Scientist: The target is a bacterial NUDIX domain-containing protein: MNDSRDYPDRPICGVGIVVFFQQKVLLIRRGKPPRQGEWSIPGGKQKLGETLQQAARREVQEETGLKLGPLMLVDVVDSILKDSQGQIQYHYSLVEWTGEFLSGELNAADDASDAEWFELSEIKNLGLWEKTVEIINKADMIRKSLVP

The starting minibinder is: GRELTDEQIEQLREKIEQYANGFDTLMRMFEAFLRMPEPFQASDPEGQREQFELFMEMFVDLVEDMFEDLDKMIEEFMGEDDDDEDEDEEEEEQ

In silico complex, binder last:
Amino acid sequence: MNDSRDYPDRPICGVGIVVFFQQKVLLIRRGKPPRQGEWSIPGGKQKLGETLQQAARREVQEETGLKLGPLMLVDVVDSILKDSQGQIQYHYSLVEWTGEFLSGELNAADDASDAEWFELSEIKNLGLWEKTVEIINKADMIRKSLVP
Amino acid sequence: GRELTDEQIEQLREKIEQYANGFDTLMRMFEAFLRMPEPFQASDPEGQREQFELFMEMFVDLVEDMFEDLDKMIEEFMGEDDDDEDEDEEEEEQ
């Protein structure tokens, strides 16, 4: 059985989480391919038997040590990559969530080689994947809509 | 008894402040939910009831986490997991 990320026989469900603390957002540095060494939001694959929110909370806890308040849905994103011969190399359905930091000590672990809070004003200067920036901005709009 | 150092007192203060911030955040999110439940995937009465229960569970969990963290820190600062001398009594027995 090969790596479930490469050449899957079905779409793989994953989650991503935009974690906020005041005017900061949590990013992790990827410790494994693809995009090893790049900053991104925490996330990973949903395991059999988990709800999407359970997967999101588990991934944040495993990668960063943090616990979050209630989660709000941000978006659902298709991530499909074909190889040079037109075969589907990656196919993920990503359910993106957002939540606020409640407690815990920030500590990069599991598939993350680093984890850090970044000012929202600096996100565009970090060289993040354009889709990641879009999701962070959508999450910020949702949290700002929650009451004056 | 053993006295805490200034550094240990500051670490406890910082931990308590972290939890105070977490409770404040949870309270603000709870208020937001009560005013506008839709962003919390709670557009119908059953979803709202489930979300309310989730908030209550989160409040309880945060309190338990705080006490657990503070207890562990105090144990580390006081140096021992052993029972103190007042608790070294034998309970046996037969």
């Amino acid at each position: 059985m090969n790596d479930s990320r490469d050449y899957p026989d079905r779409p793989i469900c994953g989650v991503g989480i935009v974690v906020f603390f005041q005017q900061k957002v949590l990013l992790i540095r990827r410790g494994k391919p693809p995009r090893q060494g790049e900053w991104s939001i925490p996330g990973g694959k949903q395991k059999l038997g988990e709800t999407l929110q359970q997967a999101a909370r588990r991934e944040v806890q495993e990668e960063t040590g943090l616990k979050l308040g209630p989660l709000m849905l941000v978006d659902v994103v298709d991530s499909i990559l074909k190889d040079s011969q037109g075969q589907i190399q990656y196919h993920y359905s990503l359910v993106e969530w957002t939540g606020e930091f409640l407690s815990g000590e920030l500590n990069a672990a599991d598939d993350a080689s680093d984890a850090e809070w970044f000012e929202l004003s600096e996100i565009k200067n970090l060289g993040l994947w354009e889709k990641t920036v879009e999701i962070i901005n959508k999450a910020d709009m949702i949290r700002k809509s929650l009451v004056p | 008894g053993r006295e805490l150092t200034d550094e240990q007192i500051e670490q406890l203060r910082e931990k308590i402040e972290q939890y105070a911030n977490g409770f404040d955040t949870l309270m603000r999110m709870f208020e937001a939910f009560l005013r506008m439940p839709e962003p919390f995937q709670a557009s119908d009465p059953e979803g709202q009831r489930e979300q309310f229960e989730l908030f209550m569970e989160m409040f309880v969990d945060l309190v338990e986490d705080m006490f657990e963290d503070l207890d562990k820190m105090i144990e580390e600062f006081m140096g021992e997991d052993d029972d103190d001398e007042d608790e070294d009594e034998e309970e046996e027995e037969q």

Colleague: All structures and binding changes here are computed predictions, not laboratory measurements.

Scientist: In the binder's first helix, Ala32 touches target Leu146, while loop residue Gln41 contacts target Met72 and hydrogen-bonds to the backbone on either side. What does A32Q+Q41W do to the interaction?

Colleague: It is predicted to loosen it greatly, leaving no reliable pose. Crowding or lost hydrogen bonds could be responsible.

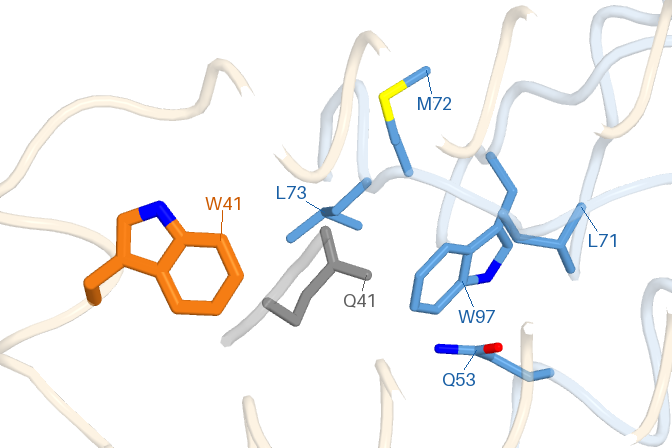
Q41W overlaid on the earlier pose near target Leu71, Met72 and Leu73, with the old side chain gray, the new orange and the target blue. Each close-up shows one of several predicted models, with close polar atoms joined by dashes; the text goes by what most predictions agree on, which may be fewer bonds.

Scientist: Binder Gly22 grazes target Leu102, and Leu26 rests against it. Should G22F+L26Y keep, gain or lose binding?

Colleague: It is expected to lose much of it, and no convincing complex emerges. Two added rings may overcrowd that patch.

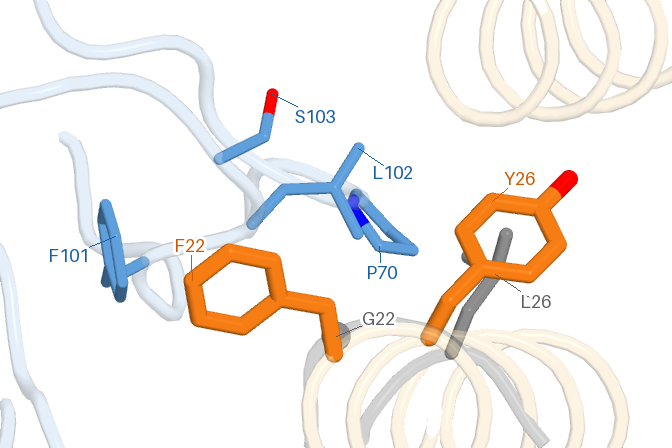
G22F+L26Y near target Pro70, Phe101, Leu102 and Ser103.

Scientist: Binder Asn21 has no lasting contact; Met29 touches target Pro70, Met72 and Leu146. Does N21I+M29Y bind more tightly than the reference?

Colleague: Yes, by prediction, and it becomes the reference. Ile21 meets target Phe21 and Gln22. Tyr29 lies against target Pro70, Met72, Val147 and Glu100, hydrogen-bonding to that glutamate. A ring with a polar tip plausibly suits this mixed surface, though either mutation could account for the gain.

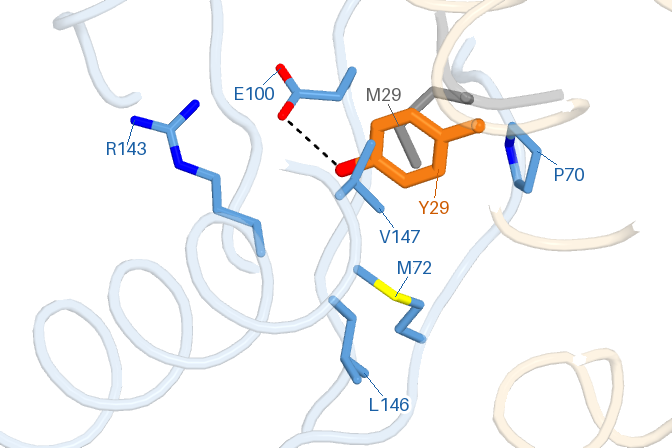
M29Y near target Pro70, Met72, Glu100 and Val147.

Scientist: Binder Tyr19 leans on target Ser103, and Asp69, in the second helix, sits near the like-charged target Glu105. Is Y19L+D69S deleterious?

Colleague: Yes, it is predicted to be. Leu19 hardly reaches target Ser103, and Ser69 makes no stable contact. Losing the ring's packing may outweigh any relief from repulsion.

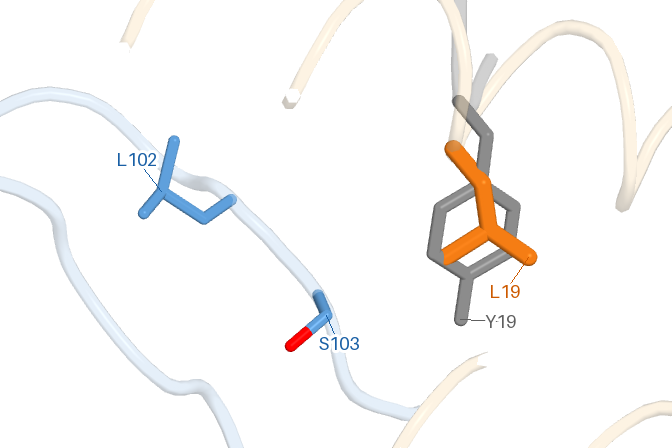
Y19L near target Leu102 and Ser103.

Scientist: What does I21L+D69N do? It changes that same aspartate, plus the isoleucine touching target Phe21 and Gln22.

Colleague: It loosens the modelled interaction. Leu21 keeps only target Phe21, and Asn69 finds no partner. Isoleucine's shape may fit better, but both candidates replacing Asp69 fare worse, so the aspartate may matter too.

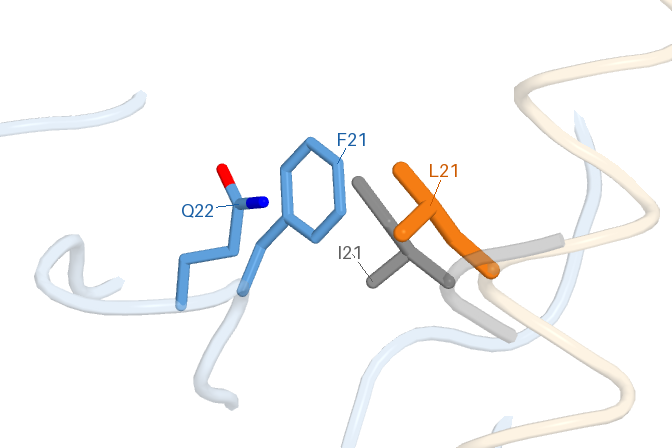
I21L beside target Phe21 and Gln22.

Scientist: Binder loop residue Phe40 covers target Pro70 and Met72; Met58, in the second helix, covers target Gly69 and Pro70. What is expected of F40L+M58V?

Colleague: A large predicted loss of binding. Leu40 disengages, Val58 only brushes target Leu102, and binder Phe55 and Tyr29 lose their Pro70 contact and Glu100 hydrogen bond, respectively. The smaller side chains probably undo the nonpolar cluster around target Pro70.

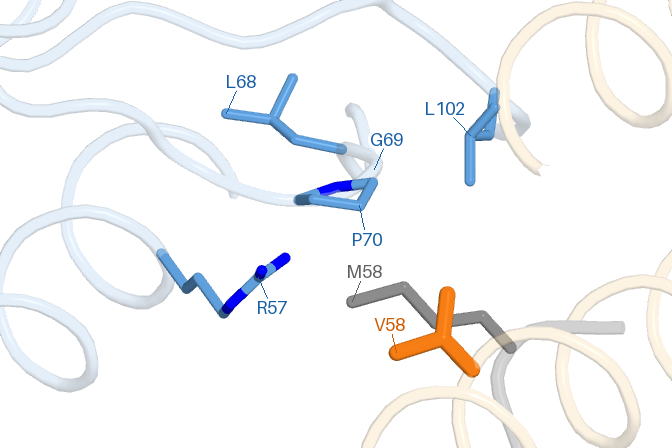
M58V near target Gly69, Pro70 and Leu102.

Scientist: Binder Glu10 and Ile74, one in each helix, have no regular target contact. Does E10K+I74V bind more tightly?

Colleague: No, predicted binding is essentially unchanged, so the reference stays. Neither replacement engages the target, which likely explains why even a charge reversal is tolerated.

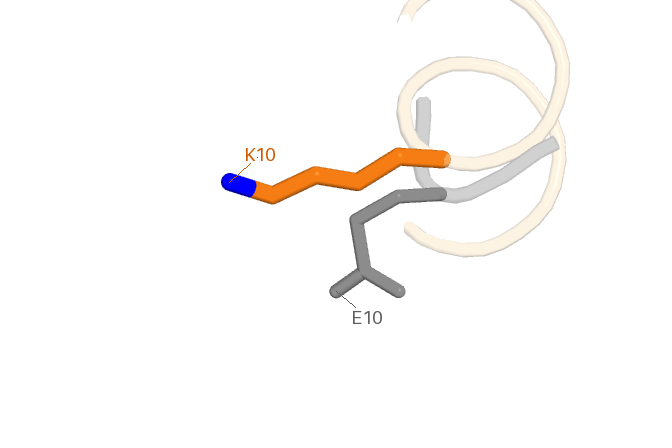
E10K, with no target residue close enough to draw.

Scientist: Is Y19L+Y29F deleterious? It alters the binder tyrosine on target Ser103 and the one bonded to target Glu100.

Colleague: Yes, severely in the prediction, with no dependable pose. Phenylalanine lacks the hydroxyl for that bond. Y19L also appears in an earlier weakened candidate, so the two losses may compound.

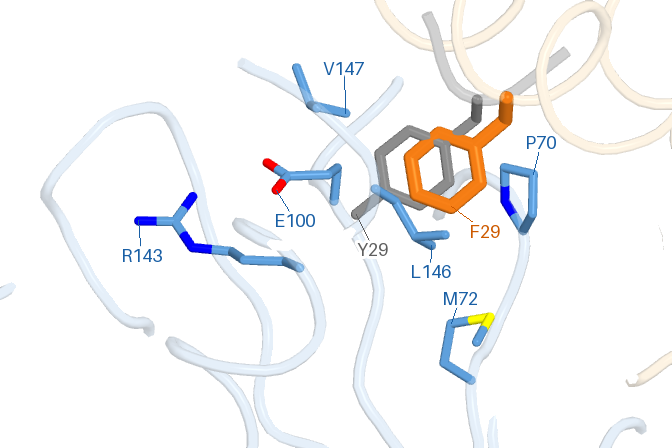
Y29F near target Pro70, Met72, Glu100 and Val147.

Scientist: Binder Tyr29 spans target Pro70, Met72, Glu100 and Val147, and loop residue Pro39 touches target Leu146. Say what Y29S+P39W does.

Colleague: It weakens the computed interaction. Ser29 retains only target Pro70, and Trp39 makes no lasting contact. Serine seems too short to bridge the patch, and replacing proline may also disturb the loop.

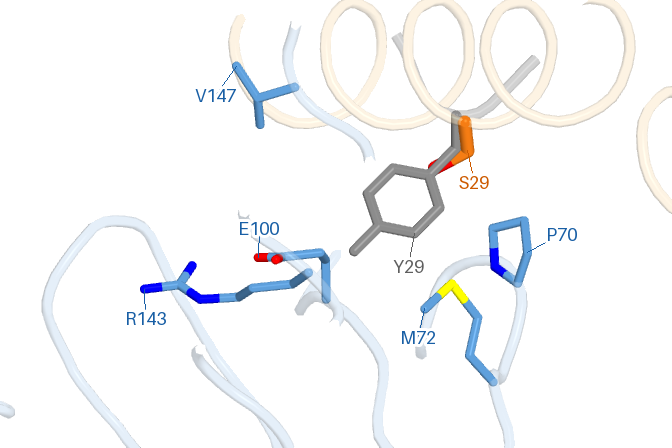
Y29S near target Pro70, Met72 and Glu100.

Scientist: Binder Gly22 only skims target Leu102, and Glu92, in the tail, has no steady partner. Should G22S+E92L keep, gain or lose binding?

Colleague: It is expected to gain, and becomes the new reference. Ser22 nestles against target Leu102 and hydrogen-bonds to its backbone, while Leu92 stays unengaged. That suggests a small polar side chain suits position 22, although serine is not tested alone.

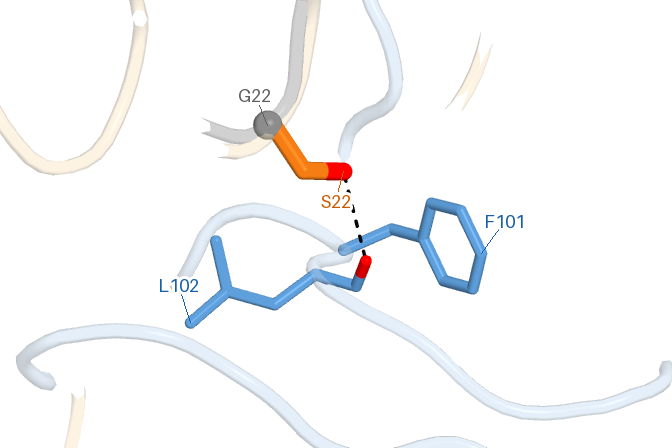
G22S beside target Phe101 and Leu102.

Scientist: Neither binder Arg35, in the first helix, nor Glu85, in the second, now holds the target. Does R35E+E85N bind more tightly?

Colleague: No, modelled binding is about the same, and the reference stands. Both replacements remain unengaged, so charge here seems to matter little.

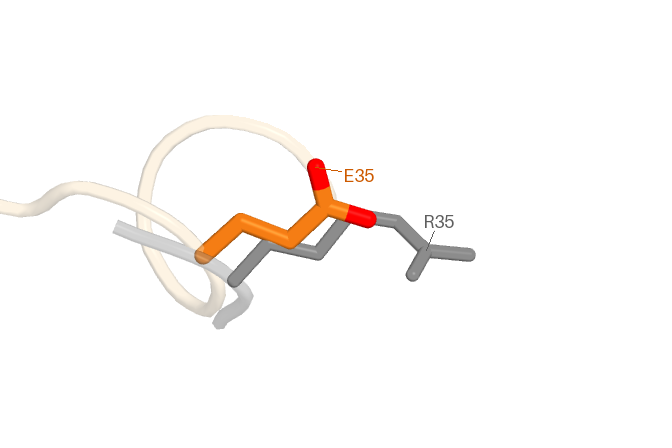
R35E, with no target residue within drawing range.

Scientist: Binder Thr25 lies against target Glu100, and Gln41 now just grazes target Gln53 and Trp97. Is T25I+Q41L deleterious?

Colleague: Yes, according to the prediction. Ile25 still touches target Glu100, but Leu41 has no stable contact, and binder Pro39 and Phe40 let go of target Leu146 and Met72, respectively. The loop may shift, or isoleucine may suit an acidic neighbor less well than threonine.

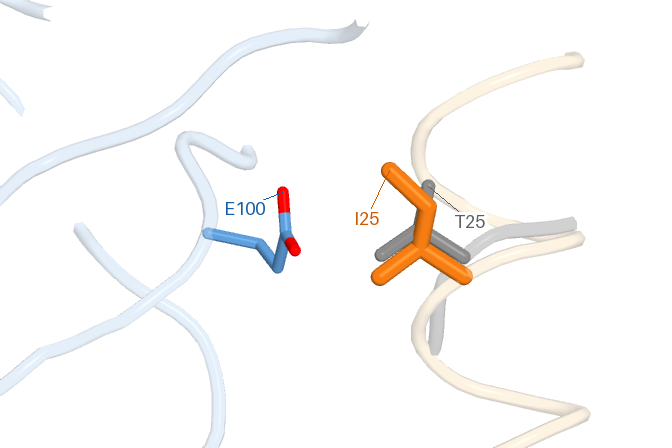
T25I beside target Glu100.

Scientist: Binder Met58 sits on target Gly69 and Pro70, while Leu70, in the same binder helix, has no consistent contact. What does M58L+L70I do?

Colleague: Nothing notable; the predicted interaction holds, and neither mutation is carried forward. Leu58 preserves both contacts and Ile70 adds none. Leucine apparently has enough reach here, whereas the shorter valine loses those contacts.

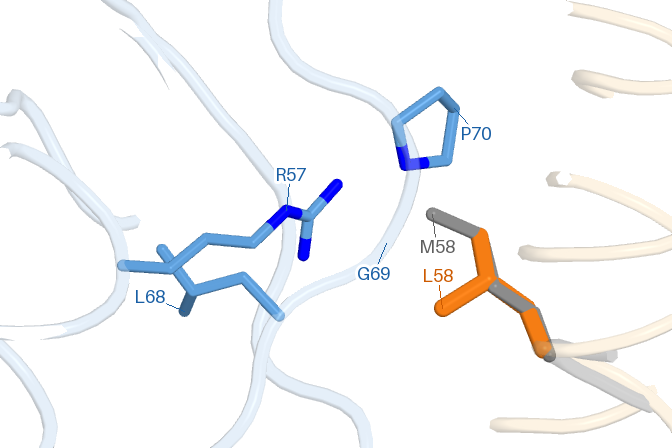
M58L beside target Gly69 and Pro70.

Scientist: Binder Phe77 and Glu85, both in the second helix, lack steady target contacts. What is expected of F77Y+E85N?

Colleague: It is predicted to keep binding, leaving the reference in place. Neither new side chain engages the target, so the added hydroxyl and removed charge presumably have little to act on.

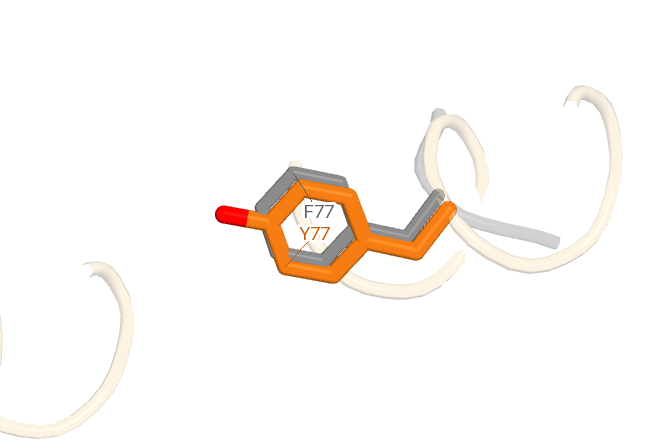
F77Y, with no target residue near enough to show.

Scientist: Binder Gln18 touches target Phe101; Tyr29 contacts target Pro70 and Val147 and bonds to Glu100. Does Q18T+Y29W bind more tightly?

Colleague: No, computed binding is much the same. Thr18 scarcely reaches target Phe101. Trp29 loses the hydrogen bond but keeps tyrosine's packing partners and adds target Met72, Arg143 and Leu146. Broader packing may compensate, so that bond appears dispensable.

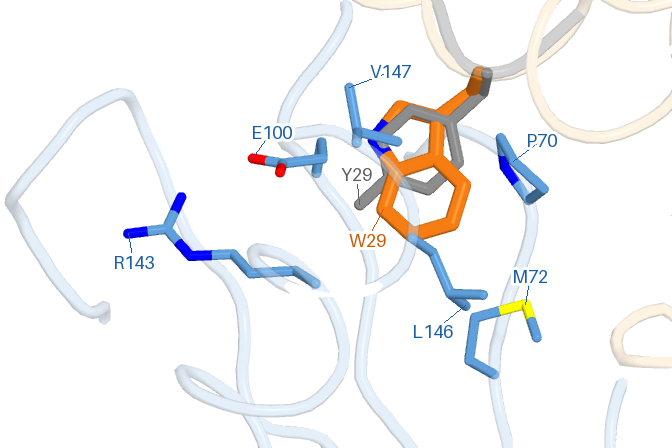
Y29W near target Pro70, Met72, Glu100, Arg143, Leu146 and Val147.

Scientist: Which design comes out best overall?

Colleague: The reference carrying N21I+G22S+M29Y+E92L, which has a confidently modelled interface and is predicted to bind better than the starting design: GRELTDEQIEQLREKIEQYAISFDTLMRYFEAFLRMPEPFQASDPEGQREQFELFMEMFVDLVEDMFEDLDKMIEEFMGEDDDDEDEDEEELEQ

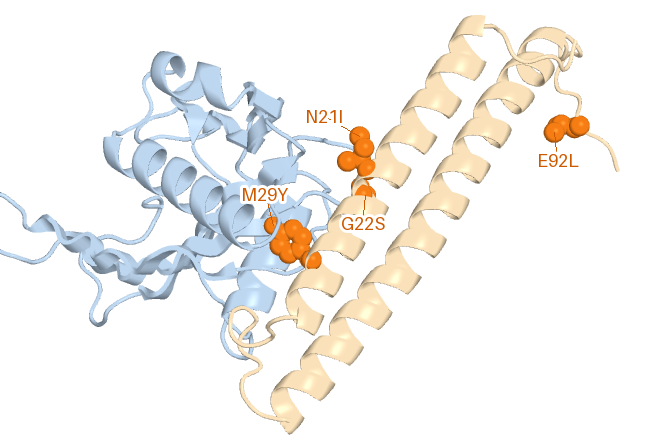
The final complex, with the target pale blue, the binder pale orange and side chains differing from the start as orange spheres.

Scientist: What does this target want from a binder?

Colleague: The predictions favor nonpolar cover over target Gly69, Pro70 and Met72, supplied by binder Phe40, Phe55 and methionine or leucine at 58. Position 29 does best with tyrosine or tryptophan, large rings bearing a polar group, reaching from target Pro70 to Glu100.

Around target Leu102, they favor a small hydrogen-bonding side chain at binder position 22, supported by Leu26 and Leu62. Binder Ile21 on target Phe21, Tyr19 on Ser103, Thr25 on Glu100 and Pro39 on Leu146 extend the interface. Salt bridges join binder Lys15 to target Glu105 and binder Asp65 to target Lys67, though no candidate tests them.

They disfavor bulky rings at binder positions 22 and 26 together, shrinking the side chains around target Pro70, and hydrophobic replacements for binder Gln41. Neutralizing binder Asp69 shows no benefit. Because every mutation comes paired with another, these single-position preferences remain inferences.